The target was an SCP2 sterol-binding domain-containing protein from Candidatus Binatus sp. Its site was a mostly helical surface with a few loop residues, and the binder was a 120-residue nanobody (VHH).

Target sequence: MTAIADMPVRLADGSTSGLASIVQQFLEQQLADSASRRRRAGRLHGRLGLTATDYRASVTVDFRGDQIAVCDGSAEPLDASIAGTYRSLTELLQGRSNPLIEHLRGRLKVTSRLRNLFLPLRVHRLMKLARDGAR

Starting nanobody: QVQLQESGGGLVQPGGSLRLSCTASESDFIIFYRGWYRQISGKERELVARIRNNSSRADYSDSVKGRFTITRDNTKNTVYLQMNSLKRGDTAVYYCNALAFNFKGKRDIWGQGTQVTVSS

Co-folded model of the target and the binder:
Amino acid sequence: MTAIADMPVRLADGSTSGLASIVQQFLEQQLADSASRRRRAGRLHGRLGLTATDYRASVTVDFRGDQIAVCDGSAEPLDASIAGTYRSLTELLQGRSNPLIEHLRGRLKVTSRLRNLFLPLRVHRLMKLARDGAR
Amino acid sequence: QVQLQESGGGLVQPGGSLRLSCTASESDFIIFYRGWYRQISGKERELVARIRNNSSRADYSDSVKGRFTITRDNTKNTVYLQMNSLKRGDTAVYYCNALAFNFKGKRDIWGQGTQVTVSS
Repeated sequence: MTAIADMPVRLADGSTSGLASIVQQFLEQQLADSASRRRRAGRLHGRLGLTATDYRASVTVDFRGDQIAVCDGSAEPLDASIAGTYRSLTELLQGRSNPLIEHLRGRLKVTSRLRNLFLPLRVHRLMKLARDGAR
Repeated sequence: QVQLQESGGGLVQPGGSLRLSCTASESDFIIFYRGWYRQISGKERELVARIRNNSSRADYSDSVKGRFTITRDNTKNTVYLQMNSLKRGDTAVYYCNALAFNFKGKRDIWGQGTQVTVSS
């Protein structure tokens, strides 16, 4: 089978958590069927931290332009972070919620450095479902 | 833990149609793939059809292409296998499958199976 060669999404060596696997799978599936999403992902650079507060688990998504790496833990420096319950994070990853709205509701804590202020929103747009009937 | 409940099997004549359903229970698992496998008596379980949970892209085995269609209804957490132009060689136990993850890791989840028999 021909691989999705233009934008690999890889689990870093030693990253075994379920959260890292979930994040890797969501990203991989969003990029698999859309050349335009792969191009948008290629413009992203920086580290986004995700923390499931109820399980005390963290992962880092490292956007490198030519690939995306997902690793367990908080790999500083982070350009942005999103923290919340596992359920709130997975709803966000599924494209079912907006990080700004959930931040205002107090369900997610979103922080960004000024130099990469919009990273959470750009990643969110990457994760949103674009097709009819797919939410 | 995710549980899969199949329905829709039975006896049908060659050339007939059946529709299989598989509903997943609510859980902390996130499902990435849903599919159908079958086990023909005396053979190993083989892929029939598989669909990604976030797209309409589906994979089919060569033996069923053009005859079977997998679809999903995410509001009912259900996938369907429409089986048309059934042949005696389609007689098998059909298993619903889900590839899913939760915070602890990956799980490959199977239903109990439903018999499809194509006979005159």

Numbering runs sequentially along each chain and follows no antibody scheme. On the target, a helical stretch presented Gly18, Ser21, Ile22, Gln25, Phe26, Gln29 and Gln30, followed by Asp33 in a loop. Tyr55, Tyr86, Thr90, Gln94 and Leu129 also lined the site.

All structures and outcomes here were computed, with each verdict coming from a predicted interface and none from an assay. Each round made one or two swaps in the binding loops (CDRs) of the current lead, the best design up to that point.

## Round 1: Ile30Leu and Gly105Tyr

In CDR1, Ile30 rested against the target's Phe26 and Thr90, while Gly105 in CDR3 grazed target Gly18. Introducing Ile30Leu and Gly105Tyr lowered the binder's predicted affinity, and the starting design remained the lead.

The variant could not be placed reliably on the target. Altered branching at 30 or added bulk at 105 may have spoiled the fit.

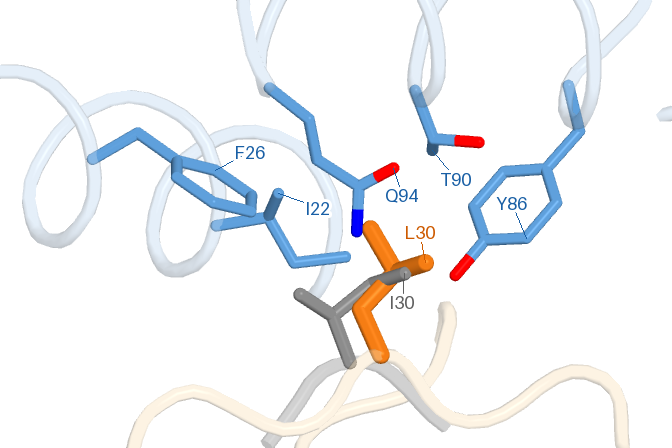
Ile30Leu near target Phe26 and Thr90, with the old side chain in gray, the new one in orange and target residues in blue. Dashes in these pictures mark polar contacts in a single prediction; the discussion ignores those that don't recur across predictions.

## Round 2: Ser56Gly and Phe103Pro

Ser56 in CDR2 had no consistent contact. Phe103 in CDR3 lay against the target's Tyr55 and Tyr86 and shared a backbone-to-backbone hydrogen bond with its Gly18. For the Ser56Gly and Phe103Pro variant, the modelled strength of binding grew, and it became the current lead.

Proline kept those contacts. Binder Asp28 gained a hydrogen bond to target Tyr55, while binder Phe32 lost its backbone bond to target Gln29. Changed loop geometry may have helped, but neither swap could be credited alone.

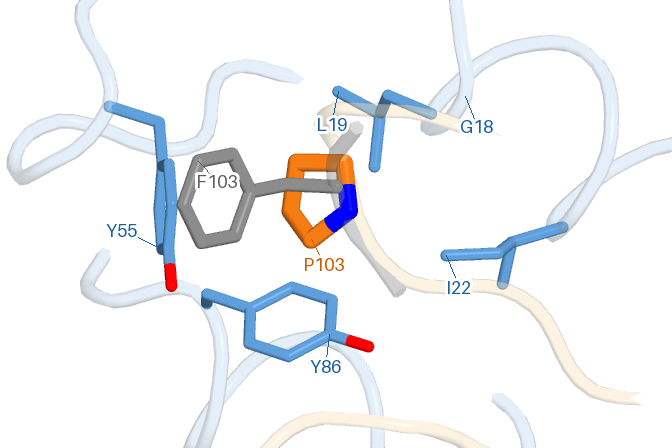
Phe103Pro beside target Gly18, Tyr55 and Tyr86.

## Round 3: Arg57Asn and Asn102Thr

Arg57 in CDR2 formed a salt bridge with target Asp33, and Asn102 in CDR3 brushed the target's Gly18, Leu19, Ile22 and Tyr86. The binder was modified through Arg57Asn and Asn102Thr, and its predicted affinity fell sharply.

No dependable pose emerged, and both swaps were dropped. Neutral asparagine cannot form a salt bridge, a plausible cause, although threonine at 102 may also have hurt.

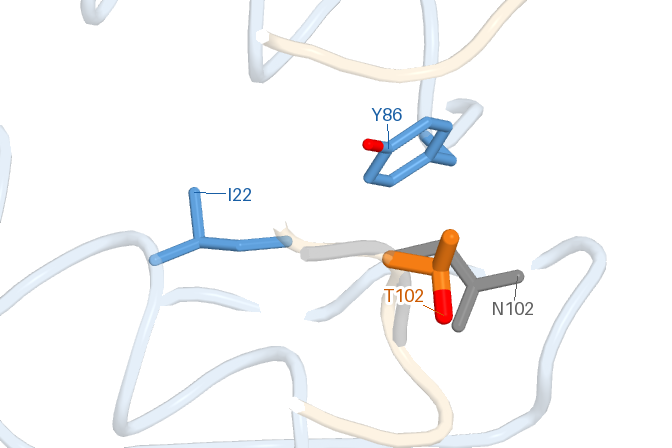
Asn102Thr near target Ile22 and Tyr86.

## Round 4: Phe32Tyr and Phe101Arg

Phe32 in CDR1 covered the target's Ile22, Gln25, Phe26 and Gln29, while Phe101 in CDR3 met its Ser21, Ile22 and Gln25. Once Phe32Tyr and Phe101Arg were made, the computed interaction was severely undermined.

The complex was too uncertain to read. Both swaps added polarity to side chains that had covered target Ile22, and burying a hydroxyl or charge there may have been costly.

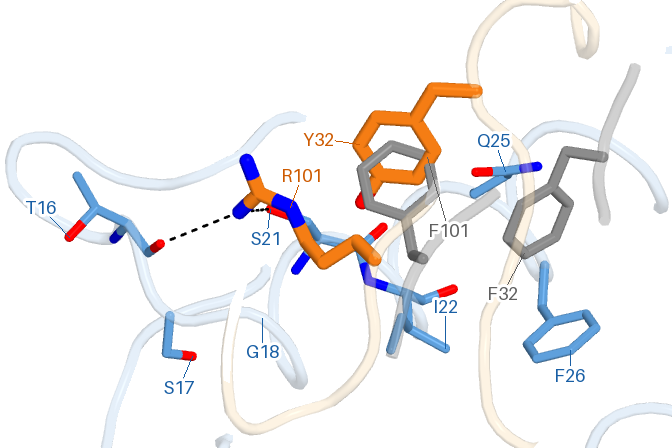
Phe32Tyr and Phe101Arg with target Ser21, Ile22, Gln25 and Phe26.

## Round 5: Phe101Tyr and Pro103Phe

Phe101Tyr added a hydroxyl to the ring lying over target Ile22, and Pro103Phe restored the original residue beside target Tyr55 and Tyr86. The expected effect was that binding got neither stronger nor weaker, so the lead stood.

Both positions kept their partners, though binder Asp28 lost its hydrogen bond to target Tyr55. Apparently neither that bond nor the proline was essential.

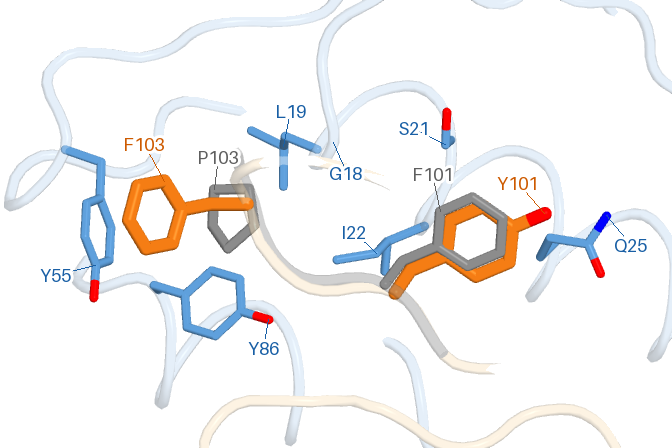
Phe101Tyr and Pro103Phe among target Gly18, Ile22, Tyr55 and Tyr86.

## Round 6: Phe101Tyr

Phe101Tyr next came alone, at the ring touching target Ser21, Ile22 and Gln25. By the model's reckoning, the variant was about as good a binder as the current lead, which stayed in place.

Tyrosine still met Ser21 and Ile22 but no longer Gln25. The ring probably did the work, with the hydroxyl adding little.

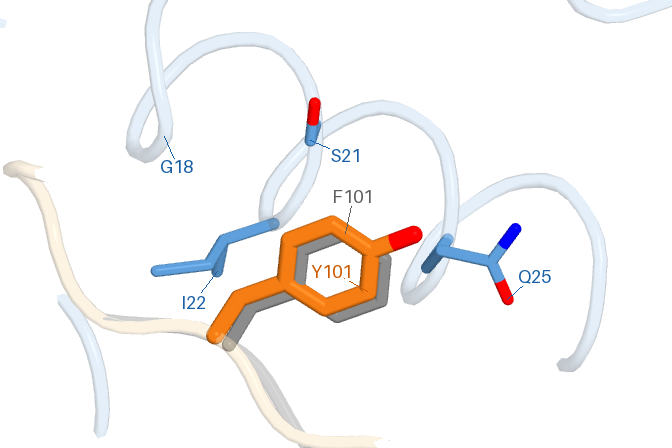
Phe101Tyr beside target Ser21, Ile22 and Gln25.

## Round 7: Tyr33Arg and Phe101Met

Tyr33 in CDR1 only skimmed target Gln25 and Gln29, whereas Phe101 sat against the helix around target Ile22. Introducing Tyr33Arg and Phe101Met kept predicted affinity about level, and neither was adopted.

Arg33 found no lasting partner, while Met101 retained the target's Ser21, Ile22 and Gln25. A long, flexible nonpolar chain could apparently stand in for the ring.

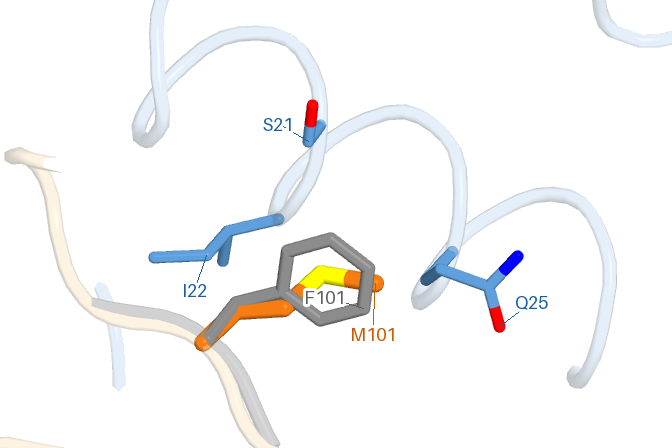
Phe101Met beside target Ser21, Ile22 and Gln25.

## Round 8: Asp28Asn and Tyr33Arg

Asp28 in CDR1 hydrogen-bonded to target Tyr55 and leaned on target Tyr86, to which its backbone also bonded. Tyr33 lay at the interface's fringe. For the Asp28Asn and Tyr33Arg variant, the computed strength of binding shrank.

Asn28 kept the hydrogen bonds but lost the packing, and Arg33 again had no stable contact. Since Tyr33Arg had been tolerated in round 7, suspicion fell on Asp28Asn, perhaps because an amide accepts hydrogen bonds less strongly than a carboxylate.

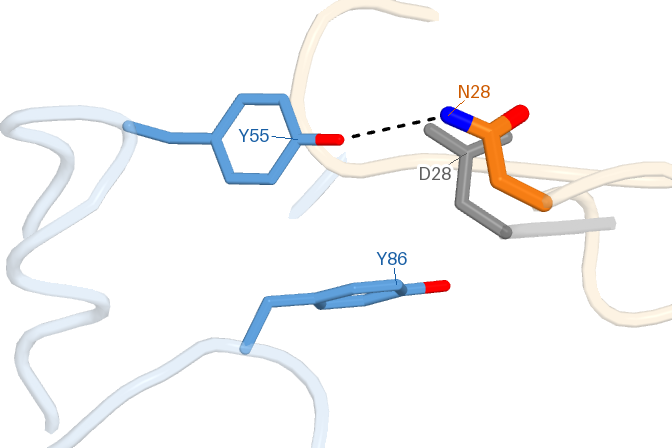
Asp28Asn with target Tyr55 and Tyr86.

## Round 9: Phe101Tyr and Gly105Glu

Phe101 lay over target Ser21, Ile22 and Gln25, and Gly105 just reached target Gly18. With the binder modified through Phe101Tyr and Gly105Glu, its predicted affinity fell.

The pose moved. Tyr101 met target Gly18 in place of Gln25, and binder Lys104 bonded to the backbone of target Tyr55. However, the binder's Ile30, Phe32 and Arg52 parted from the target's Phe26, Gln29 and Asp33, respectively. Phe101Tyr alone had been neutral, implicating Glu105, which still only grazed Gly18. The loop may have needed glycine's flexibility.

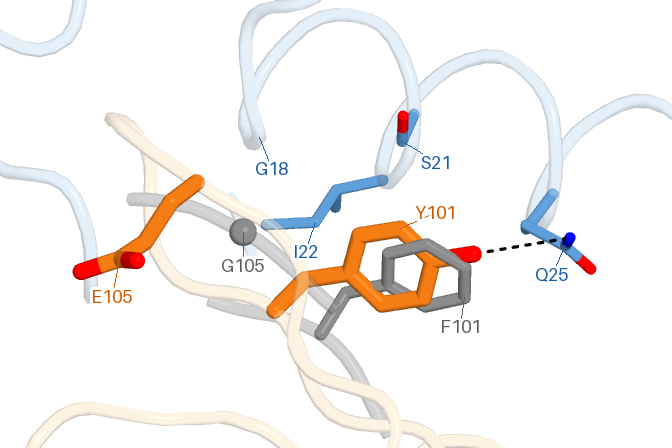
Phe101Tyr and Gly105Glu near target Gly18, Ser21 and Ile22.

## Round 10: Asp28Lys and Arg52Met

Asp28 engaged target Tyr55 and Tyr86, and Arg52 in CDR2 formed a salt bridge with target Asp33. Once Asp28Lys and Arg52Met were made, the modelled interaction was undermined.

Lys28 held neither tyrosine, and Met52 rested on target Gln29. The binder shifted, bringing its Asn54 onto target Gln94, while its Ile30 replaced Phe32 on target Ile22. These new contacts seemingly did not repay the lost polar ones.

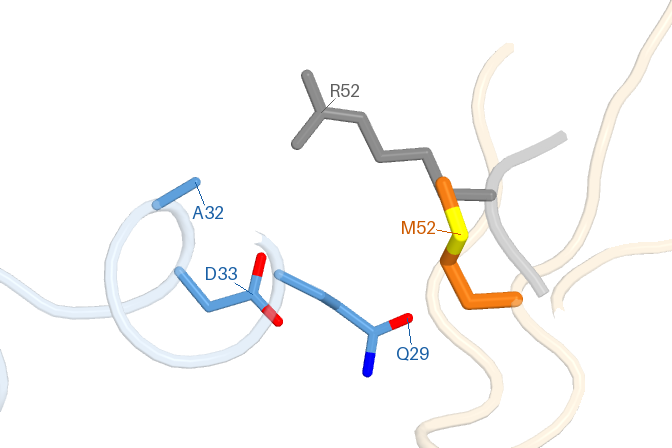
Arg52Met near target Gln29, Ala32 and Asp33.

## Round 11: Phe32Leu and Asn54Glu

Phe32 spanned target Ile22, Gln25, Phe26 and Gln29, while Asn54 in CDR2 lightly touched target Gln29 and Gln30. By the model's reckoning, the Phe32Leu and Asn54Glu variant roughly matched the current lead, and it was not carried forward.

Leu32 lay against only Gln25 and Phe26, but Glu54 reached Phe26 and Gln29, and both backbones bonded to Gln29. Binder Tyr33 gained a hydrogen bond to target Gln25, while Arg52 lost its salt bridge. Gains and losses may have cancelled.

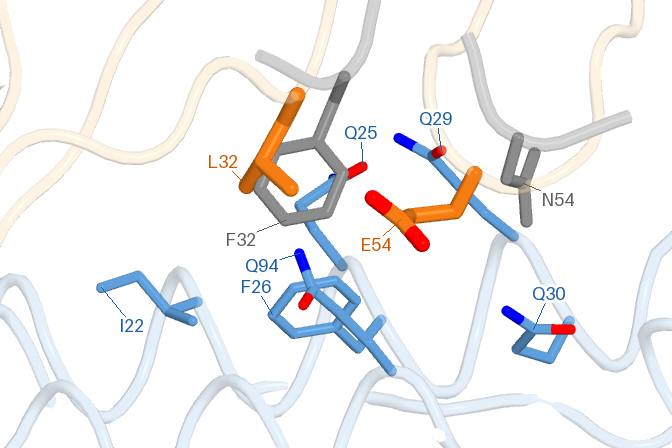
Phe32Leu and Asn54Glu with target Gln25, Phe26 and Gln29.

## Round 12: Asp28Trp and Arg57Asn

Asp28 bonded to target Tyr55 and Tyr86, and Arg57 paired with target Asp33. Introducing Asp28Trp and Arg57Asn greatly lowered predicted affinity.

There was no trustworthy pose to inspect. The echo of round 3 suggested that the Arg57 salt bridge mattered, although bulky tryptophan could also have crowded the tyrosines.

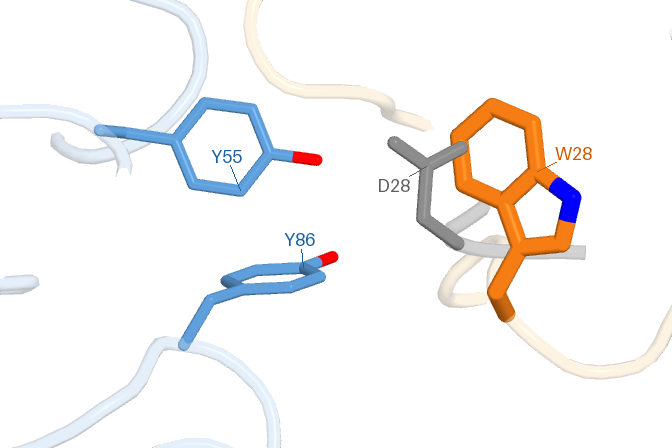
Asp28Trp near target Tyr55 and Tyr86, with the variant laid onto the current lead's pose.

## Round 13: Phe32Leu and Phe101Arg

The binder's Phe32 and Phe101 both pressed on target Ile22 and Gln25. For the Phe32Leu and Phe101Arg variant, the expected strength of binding shrank drastically.

Its placement was unresolved. As in round 4, a charge at 101 may have suited this patch poorly, but on both occasions position 32 had changed too.

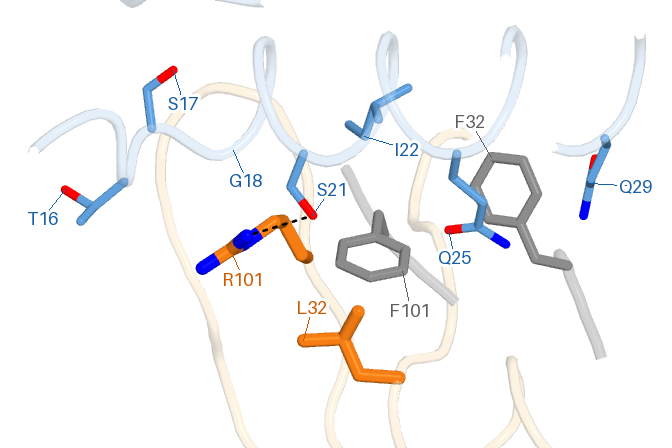
Phe32Leu and Phe101Arg with target Ser21, Ile22, Gln25 and Gln29.

## Round 14: Phe101Leu

Phe101 reached across target Ser21, Ile22 and Gln25. The binder was modified through Phe101Leu alone, and its computed affinity fell.

Leucine missed Gln25, binder Phe32 came off target Gln29, and the Arg52 salt bridge disappeared. Tyrosine had given up Gln25 without penalty, so that loss was not enough to explain the result. Leucine's short, forked shape perhaps fitted less well than a ring or methionine.

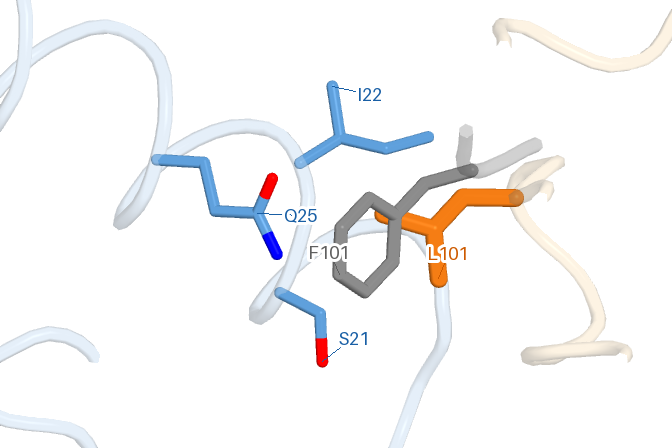
Phe101Leu beside target Ser21, Ile22 and Gln25.

## Round 15: Phe101Tyr and Pro103Thr

Phe101 covered the patch around target Ile22, while Pro103 bonded through its backbone to target Gly18 and nestled against target Tyr55 and Tyr86. Once Phe101Tyr and Pro103Thr were made, the predicted interaction was strengthened. Both joined Ser56Gly in the new lead.

The contacts were unchanged and did not explain the gain. Because Phe101Tyr alone had been neutral, threonine was the likelier contributor, possibly in concert with the tyrosine.

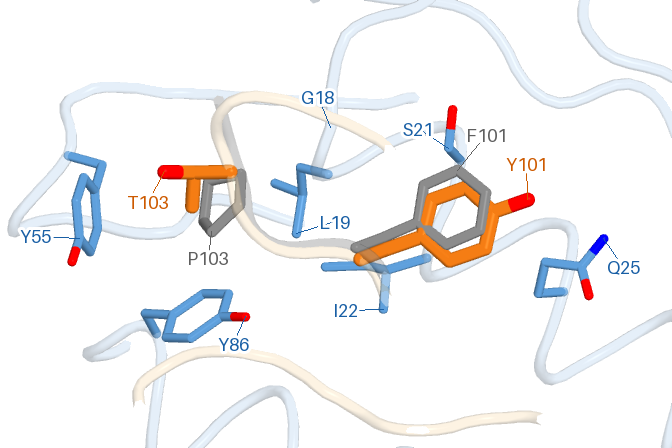
Phe101Tyr and Pro103Thr among target Gly18, Ile22, Tyr55 and Tyr86.

## Round 16: Phe32Leu and Tyr101Phe

Phe32Leu removed the ring on target Ile22, Gln25, Phe26 and Gln29, and Tyr101Phe restored the original residue over target Ser21, Ile22 and Gln25. The predicted effect was that binding got much weaker.

No reliable structure resulted. Leu32 may have been tolerable in round 11 only through Glu54's added contacts, though the hydroxyl at 101 might also have mattered alongside Thr103.

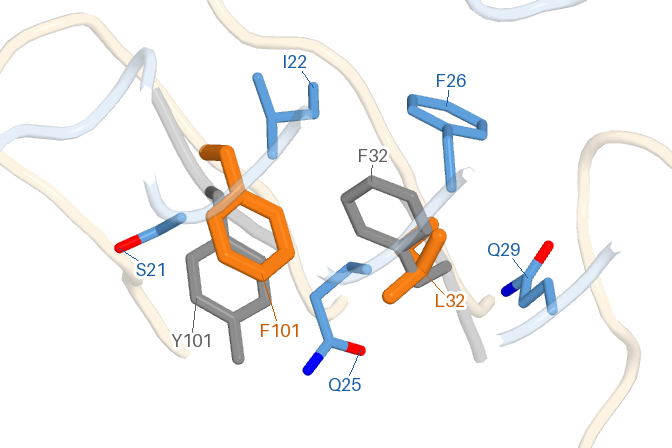
Phe32Leu and Tyr101Phe with target Ser21, Ile22, Gln25, Phe26 and Gln29.

## Round 17: Asn54Tyr

In the current lead, Asn54 made only glancing contact with target Gln30. By the model's reckoning, the Asn54Tyr variant was a far stronger binder, and it took over as lead.

Tyr54 settled against the target's Phe26, Gln29, Gln94 and Leu129, hydrogen-bonding to Gln94 and, through its backbone, to Gln29. The backbones of binder Phe32 and Asn53 also bonded to Gln29, and binder Ser55 closed onto target Asp33. Tyrosine probably suited this underused patch by offering a ring to its nonpolar residues and a hydroxyl to a glutamine.

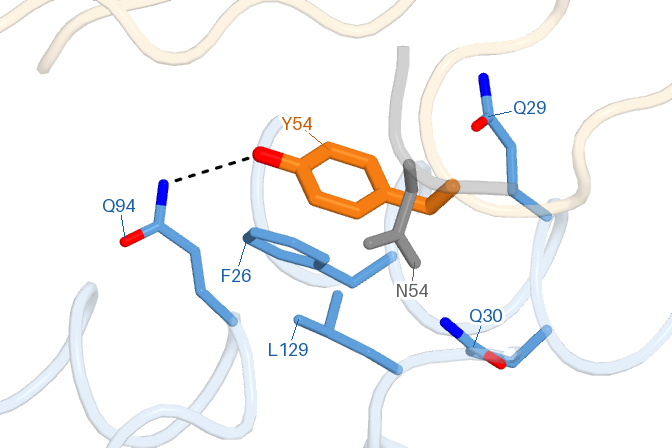
Asn54Tyr among target Phe26, Gln29, Gln94 and Leu129.

## Round 18: Phe32Pro

Phe32 lay across target Ile22, Gln25, Phe26 and Gln29, with its backbone bonded to Gln29. Introducing Phe32Pro steeply lowered modelled affinity, and the swap was discarded.

Proline kept the backbone bond but rested only on Gln25. Binder Ile30 picked up target Ile22, while Tyr54 lost its hold on target Gln94. The ring at 32 likely both covered the helix and helped position CDR2.

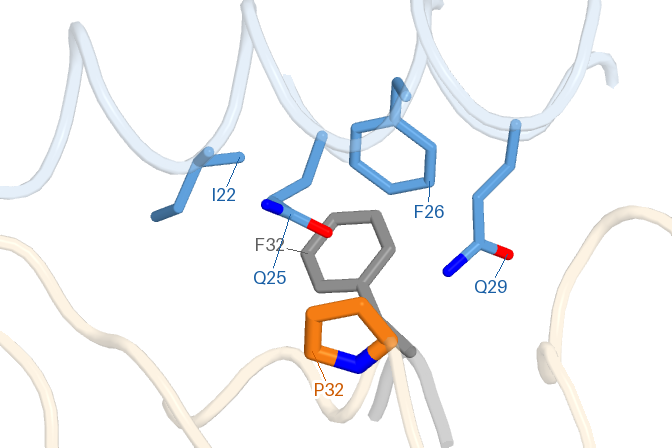
Phe32Pro with target Ile22, Gln25, Phe26 and Gln29.

## The resulting design

The best design came from round 17. It carried Asn54Tyr, Ser56Gly, Phe101Tyr and Phe103Thr relative to the start and was predicted to bind far better, with a confidently modelled interface.

Final sequence: QVQLQESGGGLVQPGGSLRLSCTASESDFIIFYRGWYRQISGKERELVARIRNYSGRADYSDSVKGRFTITRDNTKNTVYLQMNSLKRGDTAVYYCNALAYNTKGKRDIWGQGTQVTVSS

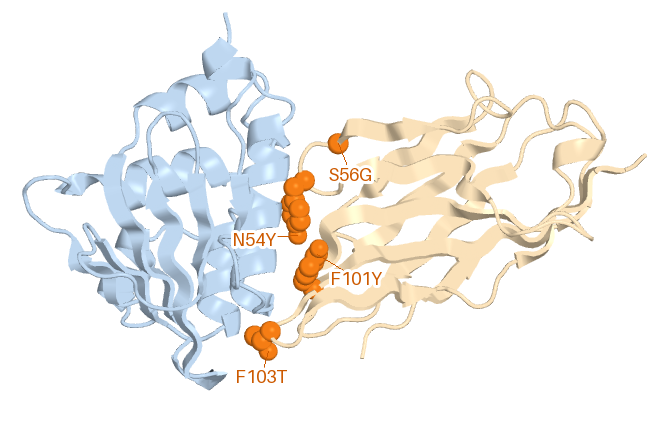
The whole final complex, with the target in pale blue, the binder in pale orange and side chains that differ from the start as orange spheres.

The predictions favored broad aromatic coverage of the target's helix: binder Phe32 over Ile22 and Phe26, Tyr101 over Ser21 and Ile22, and Tyr54 reaching Phe26, Gln94 and Leu129. Phenylalanine and methionine also served at 101 in an earlier lead. At 103, every residue tried kept the backbone bond to target Gly18, and threonine paired with Tyr101 fared best.

Around that core, they favored keeping binder Asp28 by target Tyr86, Ile30 on target Phe26 and Thr90, a positive Arg57 opposite target Asp33, and glycine at 105, although this evidence came from paired swaps. The clearest things to avoid were proline at 32 and leucine at 101. Arginine at 101, and leucine at 32 without compensating contacts, also appeared unfavorable.